The target was a DUF4919 domain-containing protein from Nocardioides.

Target sequence: MTTYADLVTAYLDDPGPETLGPLRRAVRGSAGFTPDLDLDSVDRLLAAGSYAATAAELKRAMPGAIFSPSAHLRMATALAGSGDDRAAARERQVARAALRSIRSTGDGSEQHPWSVLRINDEYDMLRALDKVRDRQDLVETGGRRLDRLTCTDGTVVHFDATSFA

Starting minibinder: MSLLERLKAFKDSLDPENITEEQVEEFIDLLDEAIEKNPALANSFYLQFGEPHEVEEIMEVDGDDLIGFLKTMIRTFERQ

Structure prediction before any mutation:
């Protein structure tokens, strides 16, 4: 069995879909991985100022949520609220790296859609692009399933939704 | 000294069976600088070591594994 250390080394050596794919498969296959990360529970803890409980819940979602920008941004808020500004800054960097990994999978066109581990990652990408979703369509073509997101400014981006089926 | 040269010197200064708290603090400083240049290192570190945030948690990482991650960082910057 290939370890996370081996998969990480390969990804760092040659970032791109060929090295990201195996890493993502290992994350998707990890015990406790869920395509439906429950951010509502985390957000209630944050609103209550329960920073240690927030961090603990997010840690229990790992390694499955390691590539979720939303998870790492919530962790950053919890760490900052606990006074650990350096760790909070690292978590924001991890969120950025998770977004960059999505960017590396394509360009958002129909021909080269981005791929993600979960639907919420699609919304994270729109937020990173400063876009607001207006419409979402499922497009089935050539054995592929694509989420086509149309933004309020007319921008259209595509995500590979085949694995969600 | 470049970040790469500092990483190499720091790695060479470590005894994997006797890594001190001061050395872990230096590791964190180097890690933070390395992450600014290549944020994917942060995902990698967290995935490998279970999301350690505090000095105390990083102190519990096996010294051989910590040195192994230093080698990974060095390799990453040698290719740039």

All structures and binding effects described here were computed from predicted complexes rather than measured.

The first variant combined two binder mutations, D29Y and R79S. D29, in helix 2, had formed a salt bridge with the target's R86, while R79, in helix 5, had held the target's D13 through a salt bridge and a hydrogen bond to its backbone. Together the mutations were predicted to impair binding. The modelled complex was too uncertain to read contacts from, and neither mutation could be blamed alone. The starting design remained the reference, the best so far and the base for the next variant.

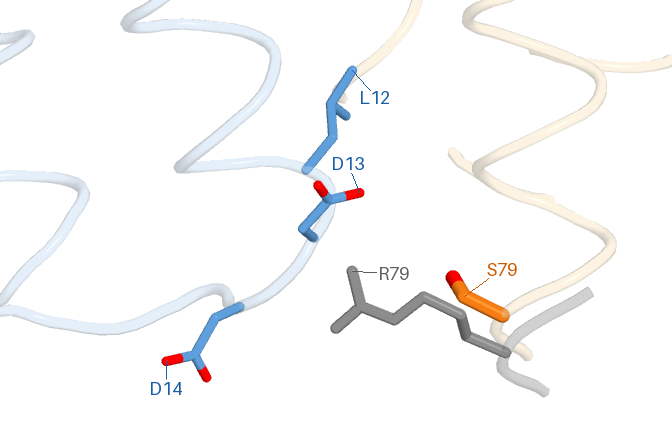
R79S near target residues L12, D13 and D14, with the old side chain in gray, the new one in orange and the target's residues in blue. Dashes in these pictures mark polar contacts in a single prediction; the description keeps to bonds found in a majority of the models.

S44A changed a serine in the binder's helix 3 that rested against the target's V8. It was predicted to improve binding greatly and became the new reference. Alanine kept the same contact, and the binder's E51 picked up packing against the target's M62. Removing a hydroxyl probably suited this spot because a valine side chain offers no hydrogen-bonding partner.

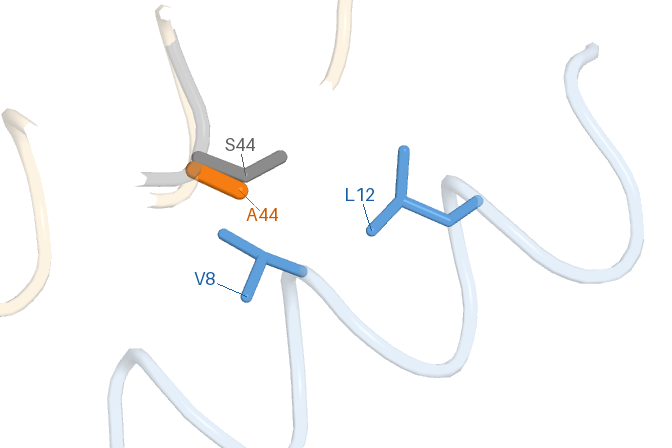
S44A beside the target's V8 and L12.

E54Y replaced a loop glutamate that only grazed the target's D84. Predicted binding was essentially unchanged, and the mutation was not kept. The tyrosine lay against D84 and the binder's Y46 gained a hydrogen bond to the target's E91, but the binder's E51 lost its packing on the target's K59. These shifts may have offset one another.

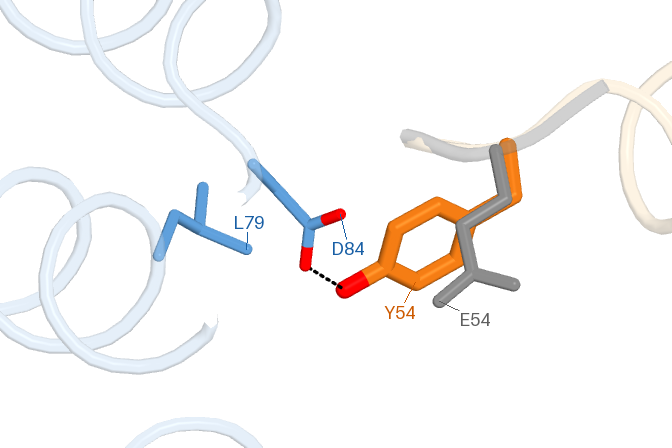
E54Y with the target's L79 and D84.

In helix 3, N43R altered an asparagine that sat loosely among the target's I66, F67, V94, A97 and A98. This was predicted to be severely damaging, and the reference stayed. The binder could not be placed reliably, so there were no new contacts to interpret. All those neighbors were nonpolar, however, which suggested a poor home for a charged side chain.

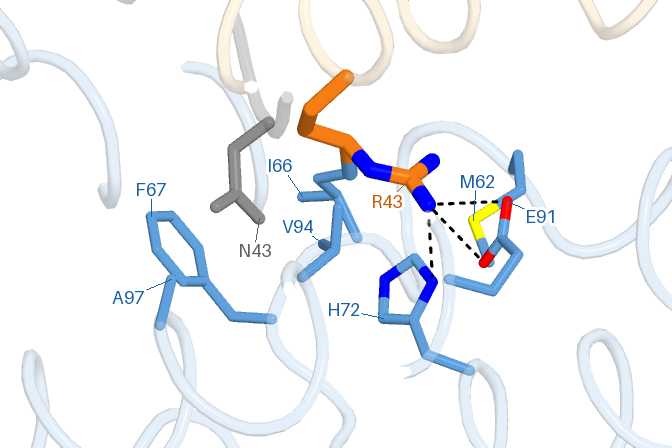
N43R among target residues including I66, F67, V94 and A97.

Next came E51Y. This loop glutamate had touched the target's K59 and M62 and made a backbone hydrogen bond to K59, while lying near the negative charge of the target's E91. The mutation was predicted to boost binding and was carried forward. Tyrosine preserved the K59 and M62 contacts, reached the target's I66, H72, M75 and E91, and hydrogen bonded to H72 and E91. It likely relieved charge repulsion while filling a partly nonpolar pocket with a ring that could also serve its polar groups.

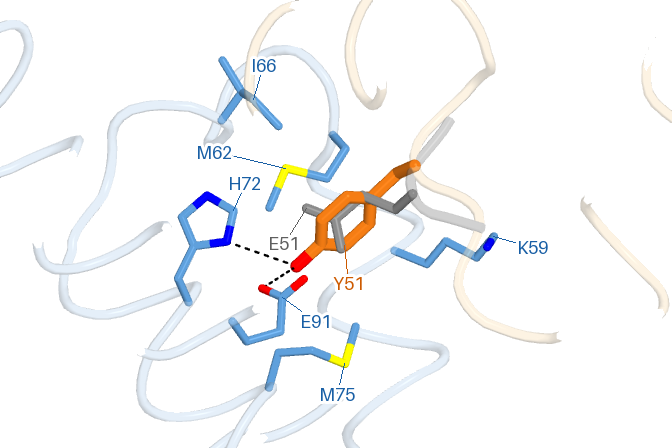
E51Y with the target's K59, M62, I66, H72, M75 and E91.

E25N removed a helix 2 glutamate that formed a salt bridge with the target's R86. The swap was predicted to be tolerated, leaving the reference as it was. Asparagine found no lasting contact with the target, so the bridge seemed dispensable, perhaps because other acidic residues on the same helix could pair with R86.

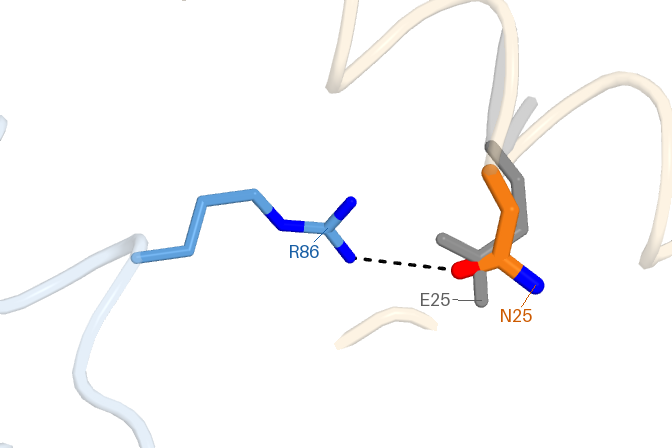
E25N near the target's R86.

Y51G stripped away the binder's tyrosine that lay against the target's K59, M62, I66, H72, M75 and E91. It was predicted to diminish binding sharply, so Y51 stayed. Glycine managed only a glancing contact with K59. The lost packing and hydrogen bonds were the likely cause, and a more flexible loop may have added to the cost.

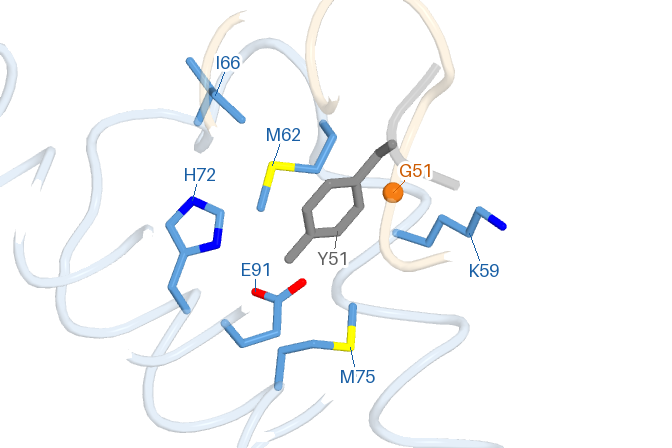
Y51G amid the target's K59, M62, I66, H72, M75 and E91.

Y51D exchanged the same tyrosine, with its broad packing and its hydrogen bonds to the target's H72 and E91, for aspartate. The variant was predicted to impair binding severely and was set aside. Aspartate made none of the ring's contacts and put a negative charge near E91, which also lost its hydrogen bond from the binder's Y46. A short acid probably left the pocket unfilled while bringing back repulsion.

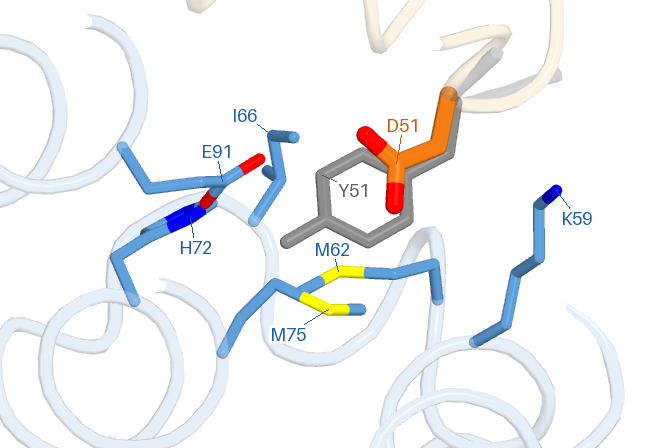
Y51D with target residues including K59, H72 and E91.

A42G trimmed a helix 3 alanine that just brushed the target's V94. It was predicted to be highly advantageous and joined the reference. Glycine itself still hardly met V94, but nearby the binder's P39 and Y46 gained packing on the target's Q93 and R90, respectively, and its N43 hydrogen bonded to the backbone of the target's I66. Losing the methyl group may have let the helix settle differently. Other contacts disappeared, though, and the balance did not clearly explain so large a gain.

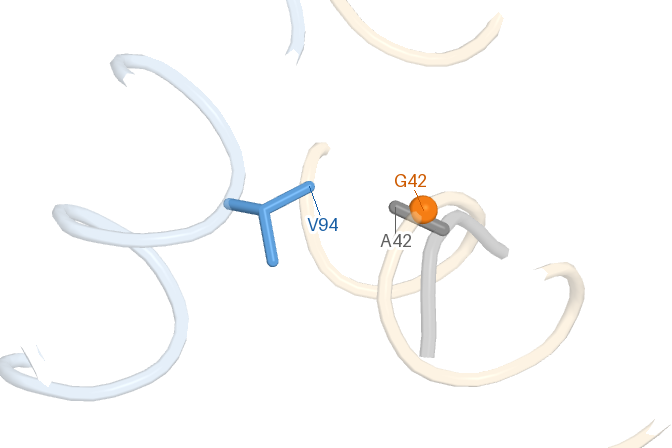
A42G next to the target's V94.

Y46I replaced a helix 3 tyrosine that contacted the target's I66, R90, E91 and V94 and hydrogen bonded to E91. Predicted binding fell steeply, and the tyrosine was retained. Isoleucine touched only the target's M62 and I66, while the binder's Y51 lost its backbone hydrogen bond to the target's K59. Hydrophobic character alone was apparently no substitute for a long, flat ring with a polar tip.

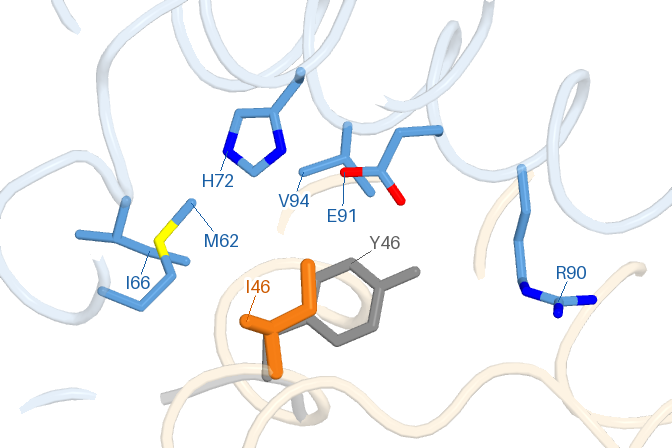
Y46I with the target's M62, I66, H72, R90, E91 and V94.

Another variant paired D29E with R79N, changing the binder residues that formed salt bridges with the target's R86 and D13, respectively. The pair was predicted to be neutral and was not adopted. Each new side chain only skimmed its former partner. Both bridges therefore looked expendable in this reference, which suggested that their loss alone might not explain the earlier result for D29Y with R79S.

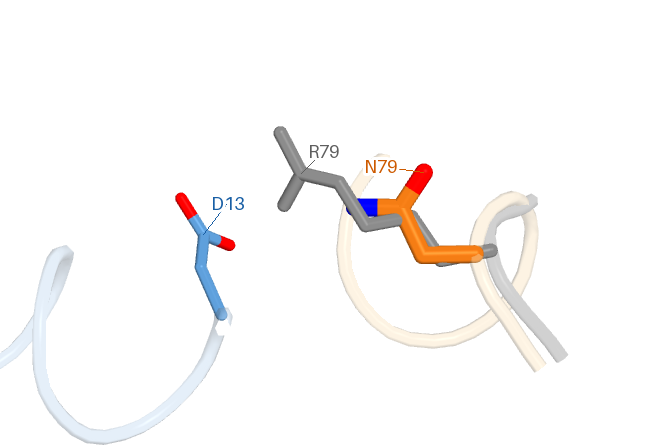
R79N beside the target's D13.

N43F and F49L arrived together in helix 3. N43 had hydrogen bonded to the backbone of the target's I66 and leaned on its F67, whereas F49 had no consistent target contact. This variant was predicted to improve binding, and both mutations entered the reference. F43 nestled among the target's Y11, F67, V94, A97 and A98, while L49 stayed out of contact. An uncharged ring plausibly suited that nonpolar patch in a way arginine had not, although the benefit could not be assigned to either mutation alone.

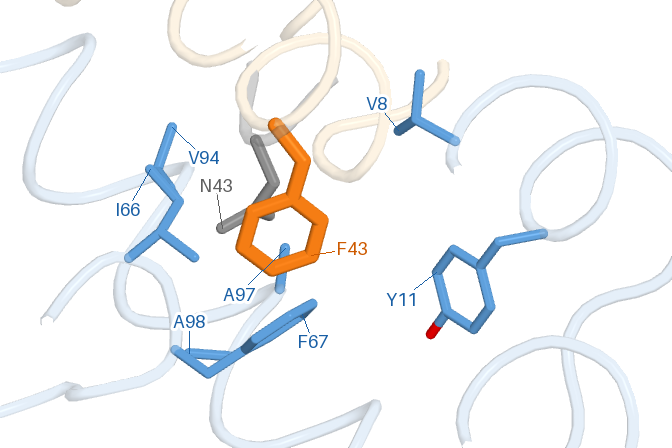
N43F among target residues including Y11, F67, V94, A97 and A98.

In helix 5, T72Y enlarged a threonine that lightly touched the target's T9 and L12. It made little difference to predicted binding and was left out. The tyrosine packed against the target's A5 and L12 and hydrogen bonded to T9, but the binder's L41, F43 and F45 each gave up some packing. The new contacts may simply have come at the expense of existing ones.

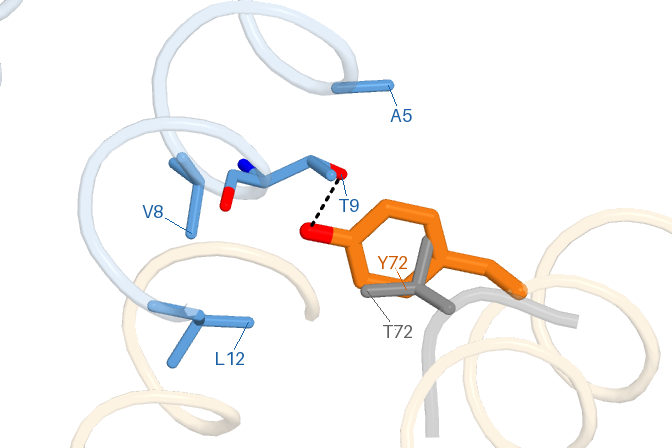
T72Y with the target's A5, V8, T9 and L12.

F45W put a larger ring at a helix 3 position that rested on the target's R90. The mutation was predicted to diminish binding, so phenylalanine stayed. Tryptophan still met R90, but the binder's I35 no longer did. The binder's Y46 also slipped off the target's V94, and its Y51 lost the backbone hydrogen bond to the target's K59. Despite some new packing elsewhere, the extra bulk seemed to disturb the surrounding fit.

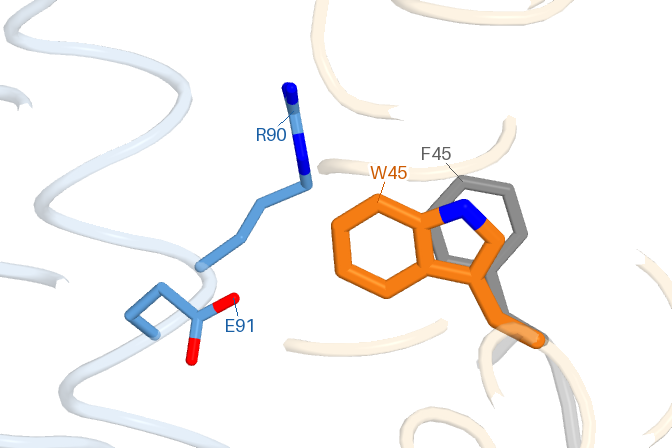
F45W beside the target's R90 and E91.

D29Q neutralized the binder aspartate that paired with the target's R86. Binding was predicted to hold steady, and the reference did not change. Glutamine made only faint contact with R86, a further sign that this salt bridge contributed little.

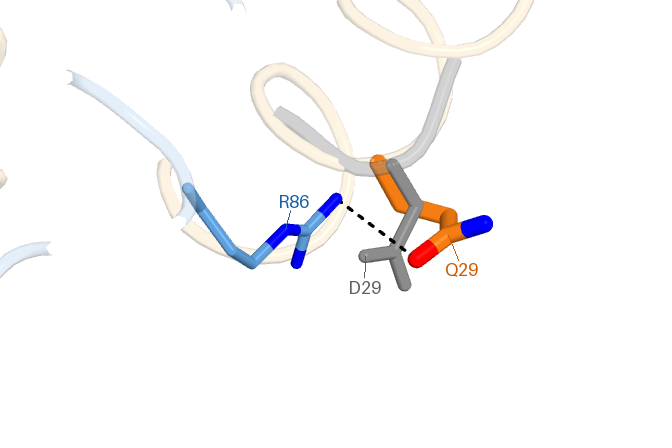
D29Q near the target's R86.

Q48D was then tested with H53E. Q48, in helix 3, had rested on the target's A5, while the loop residue H53 had hydrogen bonded to the target's K59 and E91 and packed against its M75, L79 and E91. The combination was predicted to be tolerated but was not carried forward. D48 scarcely reached A5. E53 kept the L79 and E91 packing and formed a salt bridge with the target's R90, an attraction that may have compensated for lost hydrogen bonds and the like charge of E91.

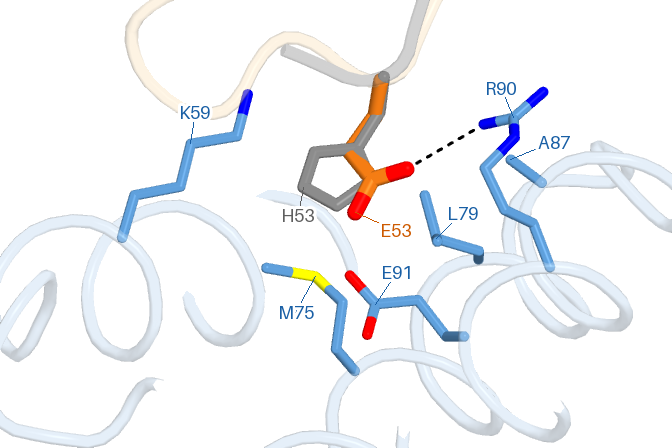
H53E with the target's K59, M75, L79, A87, R90 and E91.

F43N and Y51D replaced two binder rings at once. F43 had occupied the patch around the target's Y11, F67 and V94, and Y51 had contacted its K59, M62, M75 and E91. The variant was predicted to be damaging and was dropped. N43 returned to the target's I66 backbone and F67, while D51 formed a salt bridge with K59 and still touched M62. These contacts apparently could not replace the aromatic packing, though the two effects could not be separated.

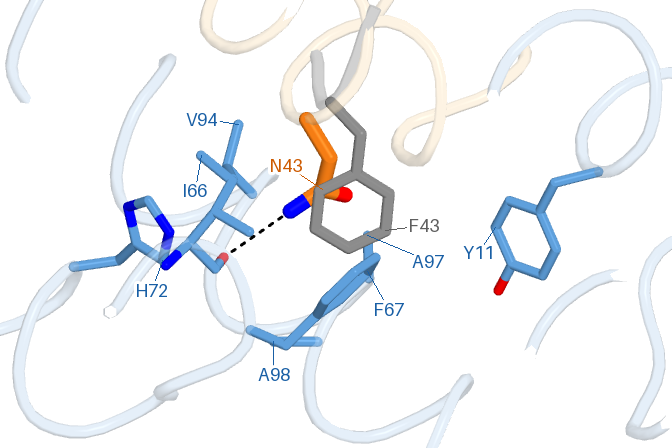
F43N among target residues including Y11, I66, F67 and V94.

Y46R substituted arginine for the binder tyrosine that now lay against the target's I66, H72, E91 and V94 and hydrogen bonded to E91. It was predicted to impair binding, and the reference stood. Arginine kept the I66 contact and formed a salt bridge with E91, but came close to the target's positively charged R90. The binder's Y51 also lost its hydrogen bond to E91. Repulsion and reduced packing probably outweighed the new bridge.

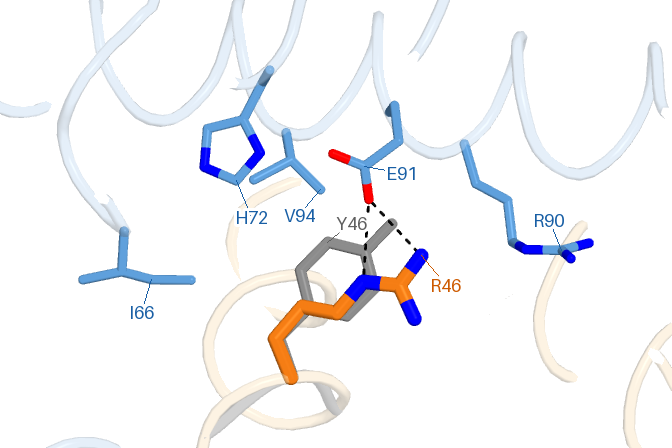
Y46R with the target's I66, H72, R90, E91 and V94.

The best design overall carried A42G, N43F, S44A, F49L and E51Y. Its interface was modelled with confidence, and it was predicted to bind far better than the starting design.

Final sequence: MSLLERLKAFKDSLDPENITEEQVEEFIDLLDEAIEKNPALGFAFYLQLGYPHEVEEIMEVDGDDLIGFLKTMIRTFERQ

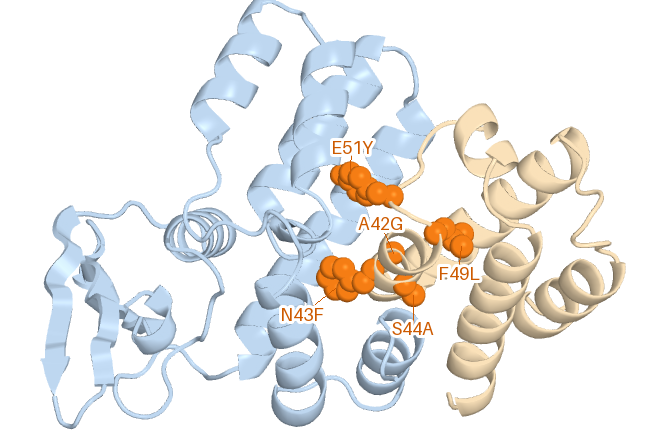
The final complex, with the target in pale blue, the binder in pale orange and the side chains that differ from the start as orange spheres.

Against this target, the predictions favored an interface carried by the binder's helix 3 and the loop after it. They preferred small residues at two positions: glycine at 42, by the target's V94, and alanine at 44, against its V8. They favored tyrosines at binder positions 46 and 51, where the rings packed broadly and both residues hydrogen bonded to the target's E91. Phenylalanine at 43 appeared to suit the nonpolar patch around the target's F67, with the caveat that it was introduced alongside F49L.

The predictions argued against arginine at binder position 43, isoleucine or arginine at 46, glycine or an acid at 51, tryptophan at 45, and the pairing of D29Y with R79S. Otherwise the outlying positions were forgiving. Salt bridges from 25, 29 and 79 could be lost with little predicted cost, and extra packing from 54 or 72 brought no clear gain.